# Fitting a nanobody to N-alpha-acetyltransferase 20

A histidine sits in a surface loop just ahead of a helix, with an arginine close by on either side. Its ring can donate a hydrogen bond, accept one, or lie against a nonpolar neighbor. It belongs to our target, N-alpha-acetyltransferase 20, and our binder is a 112-residue nanobody.

Target sequence: MTTIRPFDVFDLFRFNNTNLDPLTETYGFTFYLQYLINHGEYFQVCEHPNGEIMGYVMGKAEGENEYWHGHVTAVTVAPTYRRLHLAARMMHALEEISELKKCYFVDLFVRVSNAVAINMYKSLGYVVYRRIIDYYSGENDEDAYDMRKALSRDPEKKSMISVKQPVTCDEIDLKD

Starting nanobody: EVQLVESGGGLVQAGGSLRLSCVASGIDLDDYLIAWYRQPPGNERDWVATITDFILRYADSVKGRFTVSRDNAKNTLYLQMNSLEPEDTATYYCWDLDDDIWGQGTLVTVSS

The predicted pose of the binder on its target:
């Protein structure tokens, strides 16, 4: 059975199989090190019994007062291991850490065109909270959905009540 | 080849019950996340319920009325729908997360 454990600094030399996509993105060691140092409790790996890293999740707790929440920064699964519910397991782990930190909700951003990921998050209890105009830059800019799932500290699920009007990136930086 | 086949839909009066089935082939339900979704007429697909070995969750709109279960020997996912309301009218689908495969759907119509 796979295990979920905290990311260890030595995993930086072993996790390349989860990040090998020369066409879409590259993160330098500094990005991962900053998360390990500042948000290490949120940085979890899925490990195969043979010791191979199968995927990881990165996140943080942020916000003030009723906006204190967990944020999913990245969740990824190595292509060879996708059939084992690993993304769902790692999302669950992040949500449990967020509960321990007394967060009100967990949120994430996803491309509006990414129907597979959106359906996955919905099946885990997330709803579309708002739409963020041109959040993702590229040849053609793309909107994001801001998706949220209330935790036990928000029993009335007030954090999940959607905002119908799309917002810009500047507007979210002021509040969340 | 992965296939999902939903059945059990039909016309029912408000307050009534239906039991939907989703028969999977080409996969074992133990190893996959299979979830129930529904698509009301003219609307987008909405999540209904998820069951795995570590998740049992329902959409708020169906909580307390719907029950999801599975029979691994028959490789079948069930959705027991009680106290049906006209708002539950939709085509119901099961979805295989890992392969991004949908069944063909089964129509449920709840009349007032």
């Amino acid at each position: 059975m796979t295990t979920i454990r905290p990311f260890d600094v030595f995993d930086l030399f072993r996790f390349n199989n989860t990040n090998l996509d020369p066409l879409t993105e590259t993160y330098g060691f500094t990005f991962y090190l900053q998360y390990l140092i500042n948000h290490g409790e949120y940085f979890q790996v899925c490990e195969h019994p043979n010791g191979e890293i199968m995927g990881y999740v990165m996140g943080k707790a942020e916000g003030e007062n009723e906006y204190w929440h967990g944020h999913v920064t990245a969740v990824t699964v190595a292509p060879t291991y996708r059939r084992l519910h690993l993304a769902a397991r790692m999302m669950h782990a992040l949500e449990e850490i967020s509960e321990l930190k007394k967060c009100y909700f967990v949120d994430l951003f996803v491309r509006v065109s990414n129907a597979v990921a959106i359906n996955m998050y919905k099946s885990l209890g997330y709803v579309v909270y708002r739409r963020i105009i041109d959040y993702y830059s590229g040849e053609n800019d793309e909107d994001a959905y801001d998706m949220r799932k209330a935790l036990s500290r928000d029993p009335e699920k007030k954090s999940m009540i959607s905002v119908k009007q799309p917002v810009t990136c500047d507007e979210i930086d002021l509040k969340d | 080849e992965v296939q999902l086949v939903e059945s059990g839909g039909g016309l029912v009066q408000a307050g009534g019950s239906l039991r939907l089935s989703c028969v999977a082939s080409g996969i074992d339900l133990d190893d996959y996340l299979i979830a129930w979704y529904r698509q009301p007429p003219g609307n987008e697909r909405d999540w209904v319920a998820t069951i795995t070995d570590f998740i049992l969750r329902y959409a708020d709109s169906v909580k307390g009325r719907f029950t999801v279960s599975r029979d691994n020997a028959k490789n079948t996912l069930y959705l027991q729908m009680n106290s049906l309301e006209p708002e539950d009218t939709a085509t119901y689908y099961c979805w295989d997360l890992d392969d991004d495969i949908w069944g063909q759907g089964t129509l449920v119509t709840v009349s007032s």

Every structure here is predicted, and every binding outcome is computed from those structures rather than measured. Residues are numbered sequentially along each chain, with no antibody numbering scheme. Each new design is built on, and compared with, the best so far, which we call the working design.

## Design 1

Should we expect L33E to boost binding? No, the prediction is a decline. The substitution puts a negative charge in place of a hydrophobic side chain in the binder's CDR1. Neither this design nor the starting one settles into a reliable position on the target, so contacts cannot tell us why. Leu33 stays.

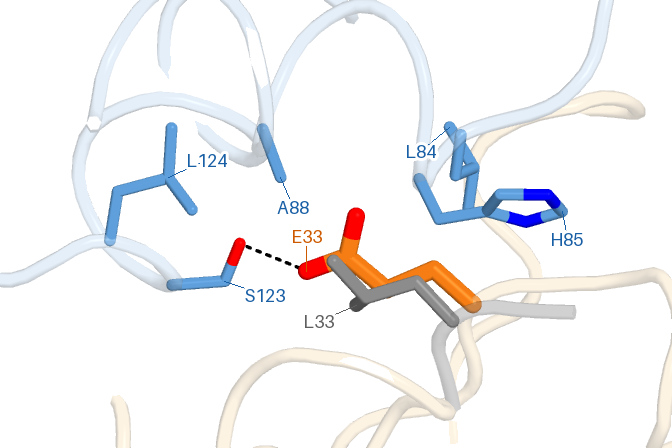
L33E near target His85, Ala88 and Leu124, with the old side chain in gray, the new one in orange and target residues in blue. Each close-up shows one of several predicted models, with close polar atoms joined by dashes; only those that persist from model to model count as bonds in the text.

## Design 2

Does binding get better or worse with D31Y/D53N/D98N? Worse, the models suggest. Each CDR loses an aspartate, which could be costly against a target bearing arginines. The placement remains uncertain, however, and we cannot separate the three substitutions. None is kept.

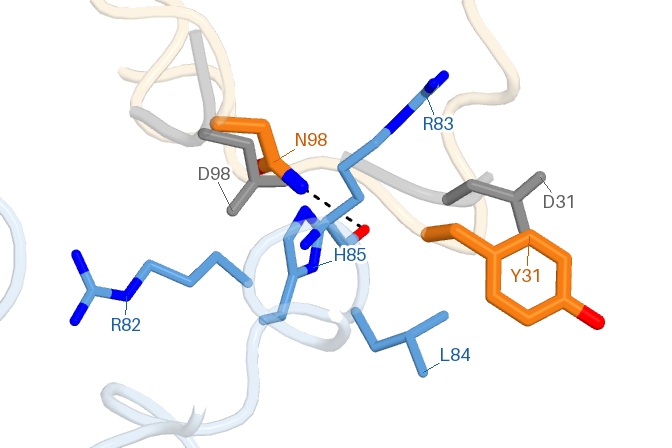
D98N and D31Y with target Arg82, Arg83, Leu84 and His85.

## Design 3

Does F54Y/D99E raise, lower or preserve binding? It lowers it, by the prediction. Both changes are conservative: a hydroxyl added to a CDR2 ring, and a CDR3 acid lengthened by one carbon. With no dependable model of the complex, the loss goes unexplained, and we drop both.

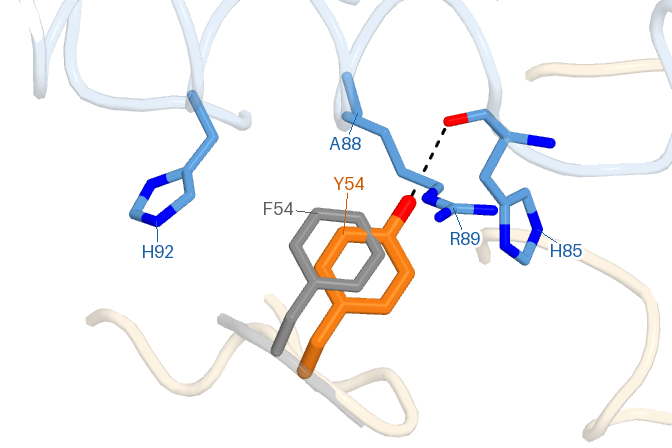
F54Y with target His85, Ala88, Arg89 and His92.

## Design 4

Does the L97I variant bind more tightly than the working design? No, predicted binding is essentially unchanged. Isoleucine moves the branch of this CDR3 side chain while keeping its size and hydrophobicity. The nanobody still finds no definite seat, and we keep the starting sequence.

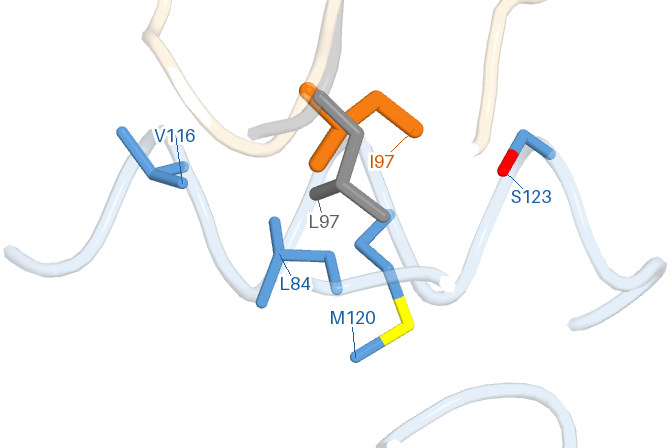
L97I with target Leu84, Val116, Met120 and Ser123.

## Design 5

After D98Q, does the binder hold the target more or less avidly? Apparently neither; computed binding looks unchanged. A CDR3 acid becomes a longer, neutral amide. A tie between two uncertain complexes says little about what that charge could do in a formed interface. Asp98 stays.

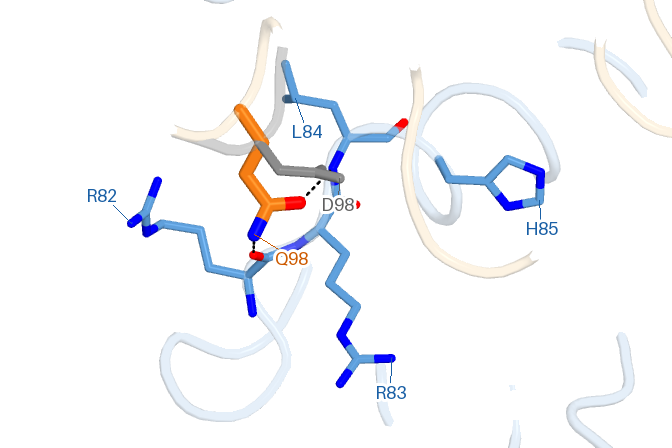
D98Q with target Arg82, Arg83, Leu84 and His85.

## Design 6

Is L33Q/D53Q/F54N likely to improve binding? No, expect a decline. Amides replace a leucine in CDR1 and an acid and an aromatic ring in CDR2. Giving up nonpolar surface might hurt, but there are no trustworthy contacts to support that guess. We discard the set.

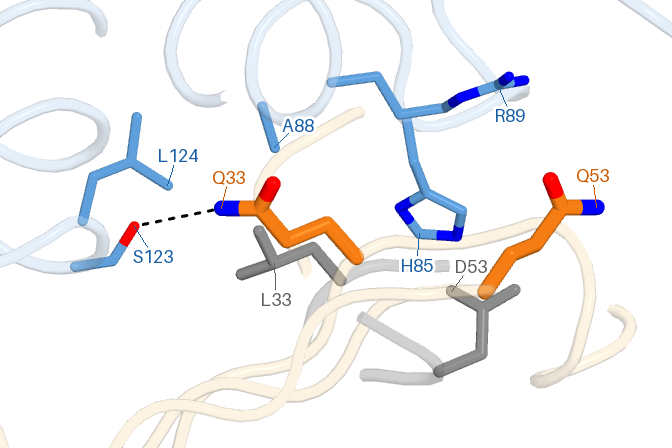
L33Q and D53Q with target His85, Ala88, Arg89, Ser123 and Leu124.

## Design 7

What about W95G: better binding or worse? Worse, going by the prediction. The largest side chain vanishes from the base of CDR3, leaving a more flexible backbone. That could cost binding surface or support for the loop, and the uncertain models cannot say which. Trp95 stays.

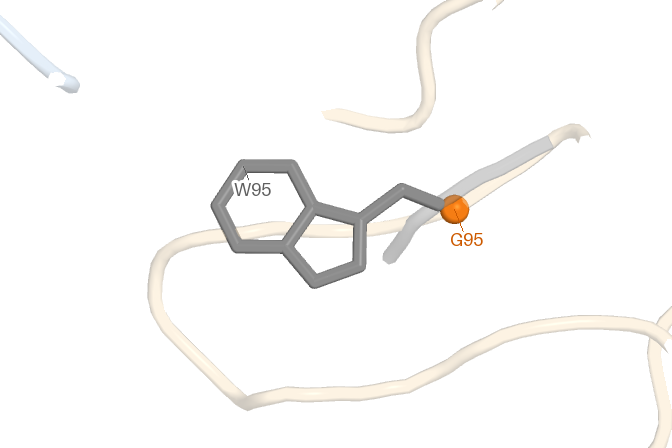
W95G, with the old binder laid onto the new pose and no target residue close enough to be drawn.

## Design 8

Will T50V/D53F/F54Y raise binding, lower it or leave it alone? It is predicted to lower it. In CDR2, position 50 loses a hydroxyl, position 53 trades its charge for a ring, and position 54 gains a hydroxyl. Again there is no firm placement to interpret, and the starting sequence remains our working design.

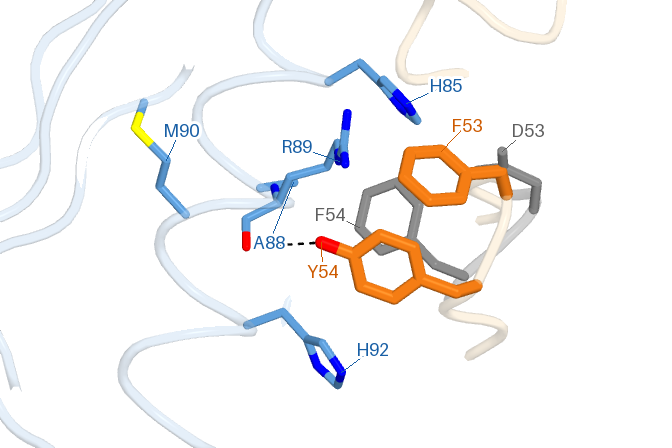
F54Y and D53F with target His85, Ala88, Arg89 and His92.

## Design 9

Does the L97Y variant bind more tightly than the working design? Yes, it is predicted to, and the nanobody now takes up a well-defined position. Its Tyr97 rests against the target's Ala87, Val116 and Met120, a nonpolar patch formed by helical residues. A broad ring plausibly spans this patch better than the shorter leucine or isoleucine. We carry L97Y forward.

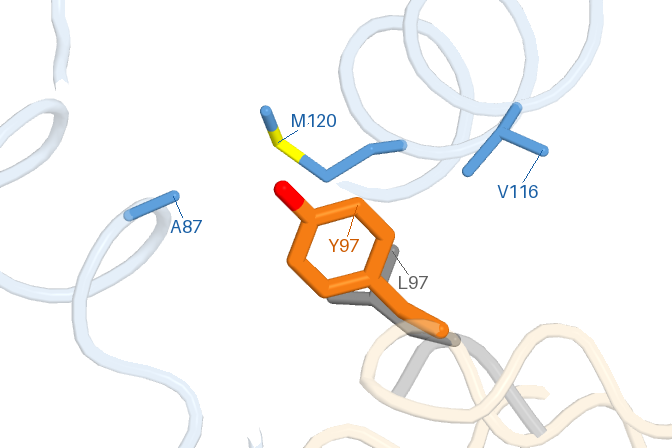
L97Y with target Ala87, Val116 and Met120.

## Design 10

With D30E/F54W, is binding more or less avid? Less avid, the models suggest. Binder position 30 only grazes the target's His85 with either acid, and Trp54 lies against the same target residues as Phe54 did: His85, Ala88, Arg89 and His92.

The losses come elsewhere. The binder's Asp31 gives up its contact with target Leu84 and its backbone hydrogen bond with His85, while binder Arg57 leaves target Lys149. The larger side chains may shift the fit without adding anything, though we cannot single out either. Neither is kept.

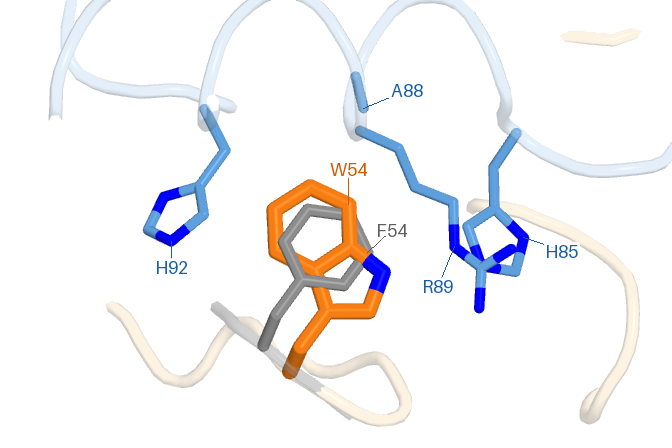
F54W with target His85, Ala88, Arg89 and His92.

## Design 11

Should we expect a boost from Y32R/F54W/I55G? Yes, a large one is predicted. The binder's Trp54 keeps the contacts of Phe54 and adds a hydrogen bond to target His92, something an indole NH can offer and a phenyl ring cannot.

The other two positions withdraw. Binder Tyr32 leaned on target Arg83 and made a backbone hydrogen bond to His85, whereas Arg32 merely brushes His85. Gly55 loses the light touch of Ile55 on target Ala88 and Leu124. Meanwhile binder Leu33 meets His85, Thr50 meets Ser123, and Arg57 hydrogen-bonds to the backbone of Leu124, although Asp31 lets go of Leu84 and His85.

F54W was also part of the previous design's decline, so context seems to matter. Perhaps the neighboring glycine lets the larger ring settle, but no substitution can claim the gain alone. All three enter the working design.

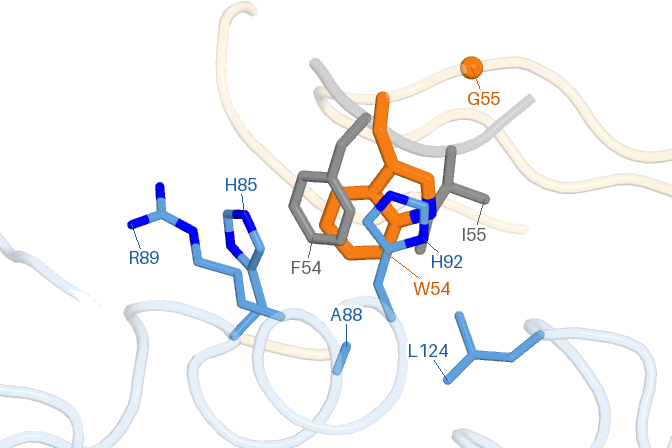
F54W and I55G with target His85, Ala88, Arg89, His92 and Leu124.

## Design 12

Is the Y97F variant a stronger binder or a weaker one? Most likely weaker, the prediction says. The binder's Tyr97 touches target His85, Val116 and Met120, but Phe97 retains only Met120. Binder Trp54 also slips off His85, while positions 31 and 32 gain backbone hydrogen bonds to it. Only a hydroxyl has gone, and it made no evident hydrogen bond to the target, so it may serve by extending or positioning the ring. Tyr97 stays.

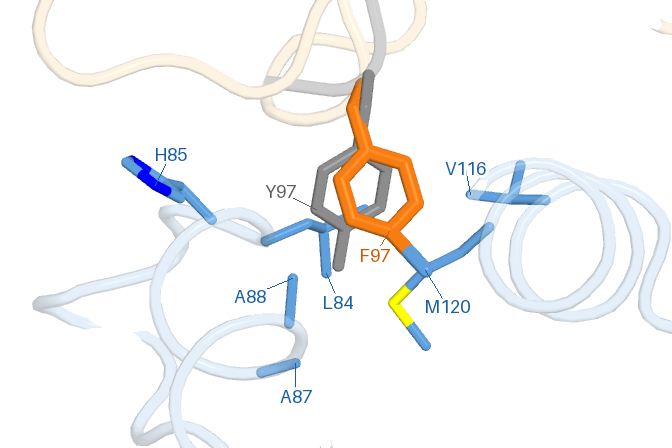
Y97F with target His85, Ala87, Val116 and Met120.

## Design 13

Does D53Y/R57E/Y97W raise, lower or preserve binding? It lowers predicted binding sharply. The binder's Asp53 had a hydrogen bond to target His85 and a salt bridge with Arg89; Tyr53 makes no lasting contact. Binder Glu57 loses Arg57's hold on Leu124 and only skims Lys149, despite their opposite charges.

Binder Trp97 keeps Met120 but trades His85 and Val116 for Ala88 and Leu124. Trp54 likewise moves toward Leu124 and off His85 and Arg89, and binder Arg32 comes near the like charge of target Arg83. Losing the acid and displacing the rings could both contribute. We keep none of this.

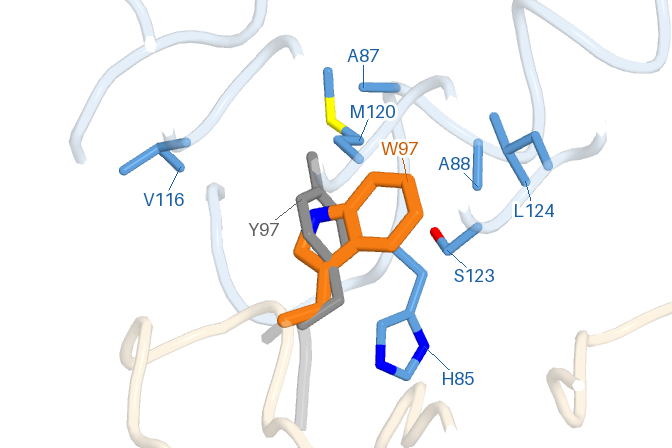
Y97W with target His85, Ala88, Val116, Met120 and Leu124.

## Design 14

Does the D98L variant bind more tightly than the working design? No; predicted binding is much weaker. The binder's Asp98 nestles against target Arg83 and His85, hydrogen-bonding to both the side chain and the backbone of the histidine. Leu98 lies against Arg82 and Arg83 and makes neither bond. This basic loop appears to favor a polar partner. D98Q was neutral earlier, but in a binder that had no definite seat. Asp98 stays.

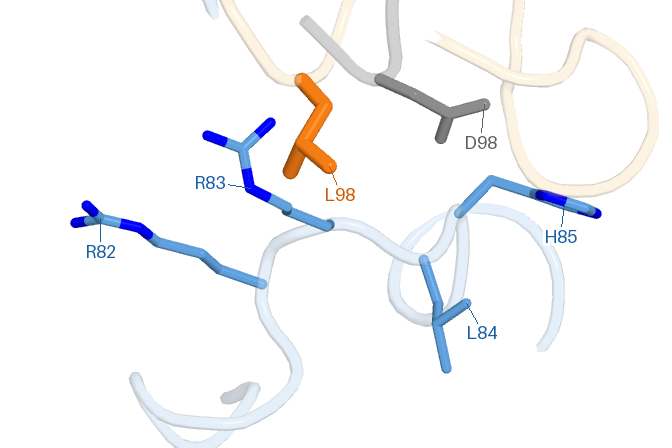
D98L with target Arg82, Arg83, Leu84 and His85.

## Design 15

After I34L/R57H, does the binder hold on more or less avidly? More avidly, the prediction says. Binder position 34 has no persistent target contact either way. Arg57 touched target Leu124 and bonded to its backbone, but also brought a positive charge close to Lys149. The shorter, mostly neutral His57 stays clear of both.

Binder Trp54 loses its contact with His85, and Asp98 its bond to that residue's backbone, so added contacts do not explain the gain. Relief of charge repulsion might, as might an internal adjustment around Leu34. Both substitutions go forward.

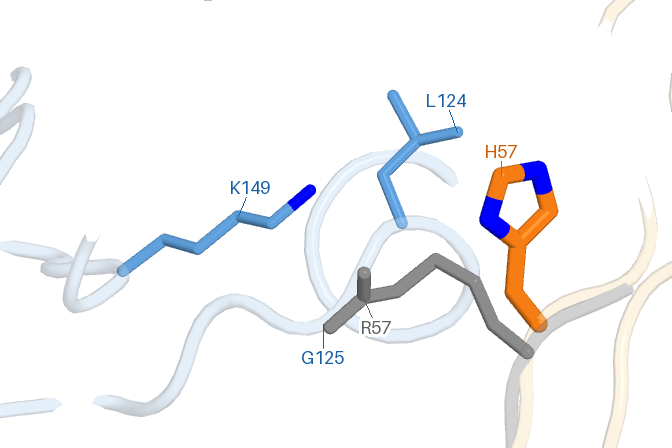
R57H with target Leu124, Gly125 and Lys149.

## Design 16

Is T50Q likely to boost binding? No, expect a steep decline. The binder's Thr50 sits against target Ser123 and hydrogen-bonds to its backbone. With Gln50, the whole complex loses its well-defined arrangement. Glutamine can form hydrogen bonds too, but is probably too long for so close an approach. Thr50 stays.

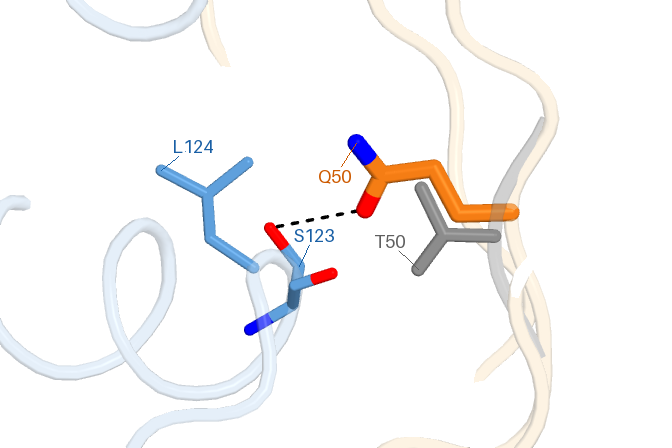
T50Q with target Ser123 and Leu124.

## Design 17

Does binding get better or worse with D31T/T52I/W54M? Far worse, as modelled. The binder's Asp31 had a salt bridge with target Arg89, while Thr31 offers a backbone hydrogen bond to His85 instead. Thr52 only brushed target Leu124, and Ile52 presses on His85, from which binder Asp98 disengages. Met54 still touches Arg89 and His92, but loses Trp54's contact with Ala88 and its hydrogen bond to His92. Any of these losses could matter, and we reject the set.

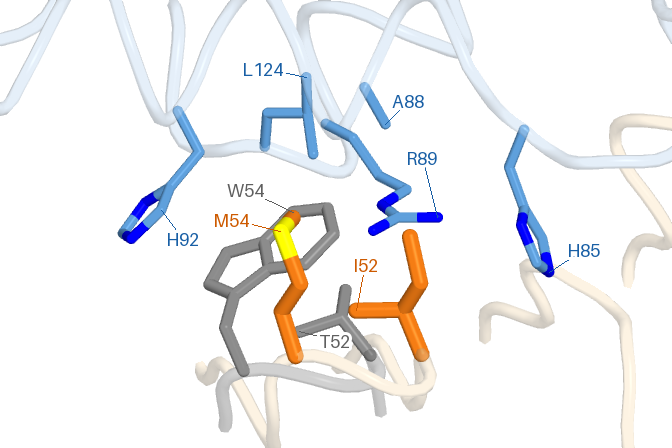
W54M and T52I with target His85, Ala88, Arg89, His92 and Leu124.

## What does this target want?

Design 15 is the best overall, with a confidently modelled interface and far better predicted binding than the start. It carries Y32R/I34L/F54W/I55G/R57H/L97Y.

Final nanobody: EVQLVESGGGLVQAGGSLRLSCVASGIDLDDRLLAWYRQPPGNERDWVATITDWGLHYADSVKGRFTVSRDNAKNTLYLQMNSLEPEDTATYYCWDYDDDIWGQGTLVTVSS

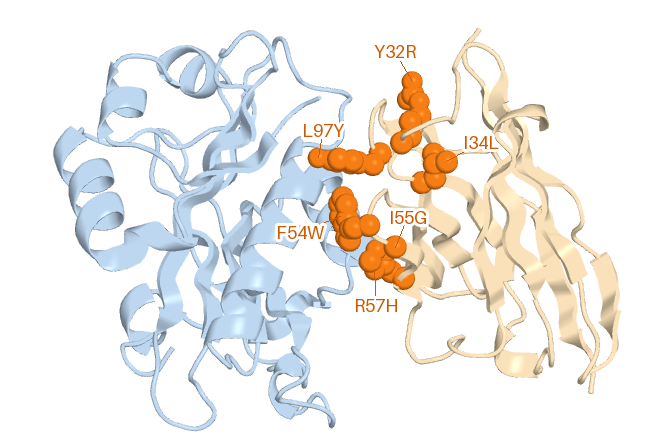
The whole final complex, with the target in pale blue, the binder in pale orange and side chains that differ from the start as orange spheres.

The predictions favor acids facing the target's histidine and arginines. Binder Asp53 and Asp98 hydrogen-bond to His85, with Leu33 resting against it. Asp31 and Asp53 pair with Arg89, and Asp99 with Arg83. Among these, only Asp98 is tested alone in a formed interface.

They favor aromatic rings on the helices: tyrosine at binder position 97 across His85, Val116 and Met120, Trp95 against Asn119 and Met120, and Trp54 along Ala88, Arg89 and His92, in the company of Arg32 and Gly55. Short, polar Thr50 suits the backbone of target Ser123.

The framework contributes too, though no design tests it. Binder Tyr37 bonds to the backbone of Asn119 and Ser123, Trp47 covers Lys122, Ser123 and Gly125, and Asp60 pairs with Lys157.

The predictions argue against leucine at binder position 98, a longer side chain at 50, and swapping the tyrosine at 97 even for phenylalanine. More tentatively, they favor keeping the acids at 31 and 53 and avoiding a positive charge at 57, beside the target's Lys149.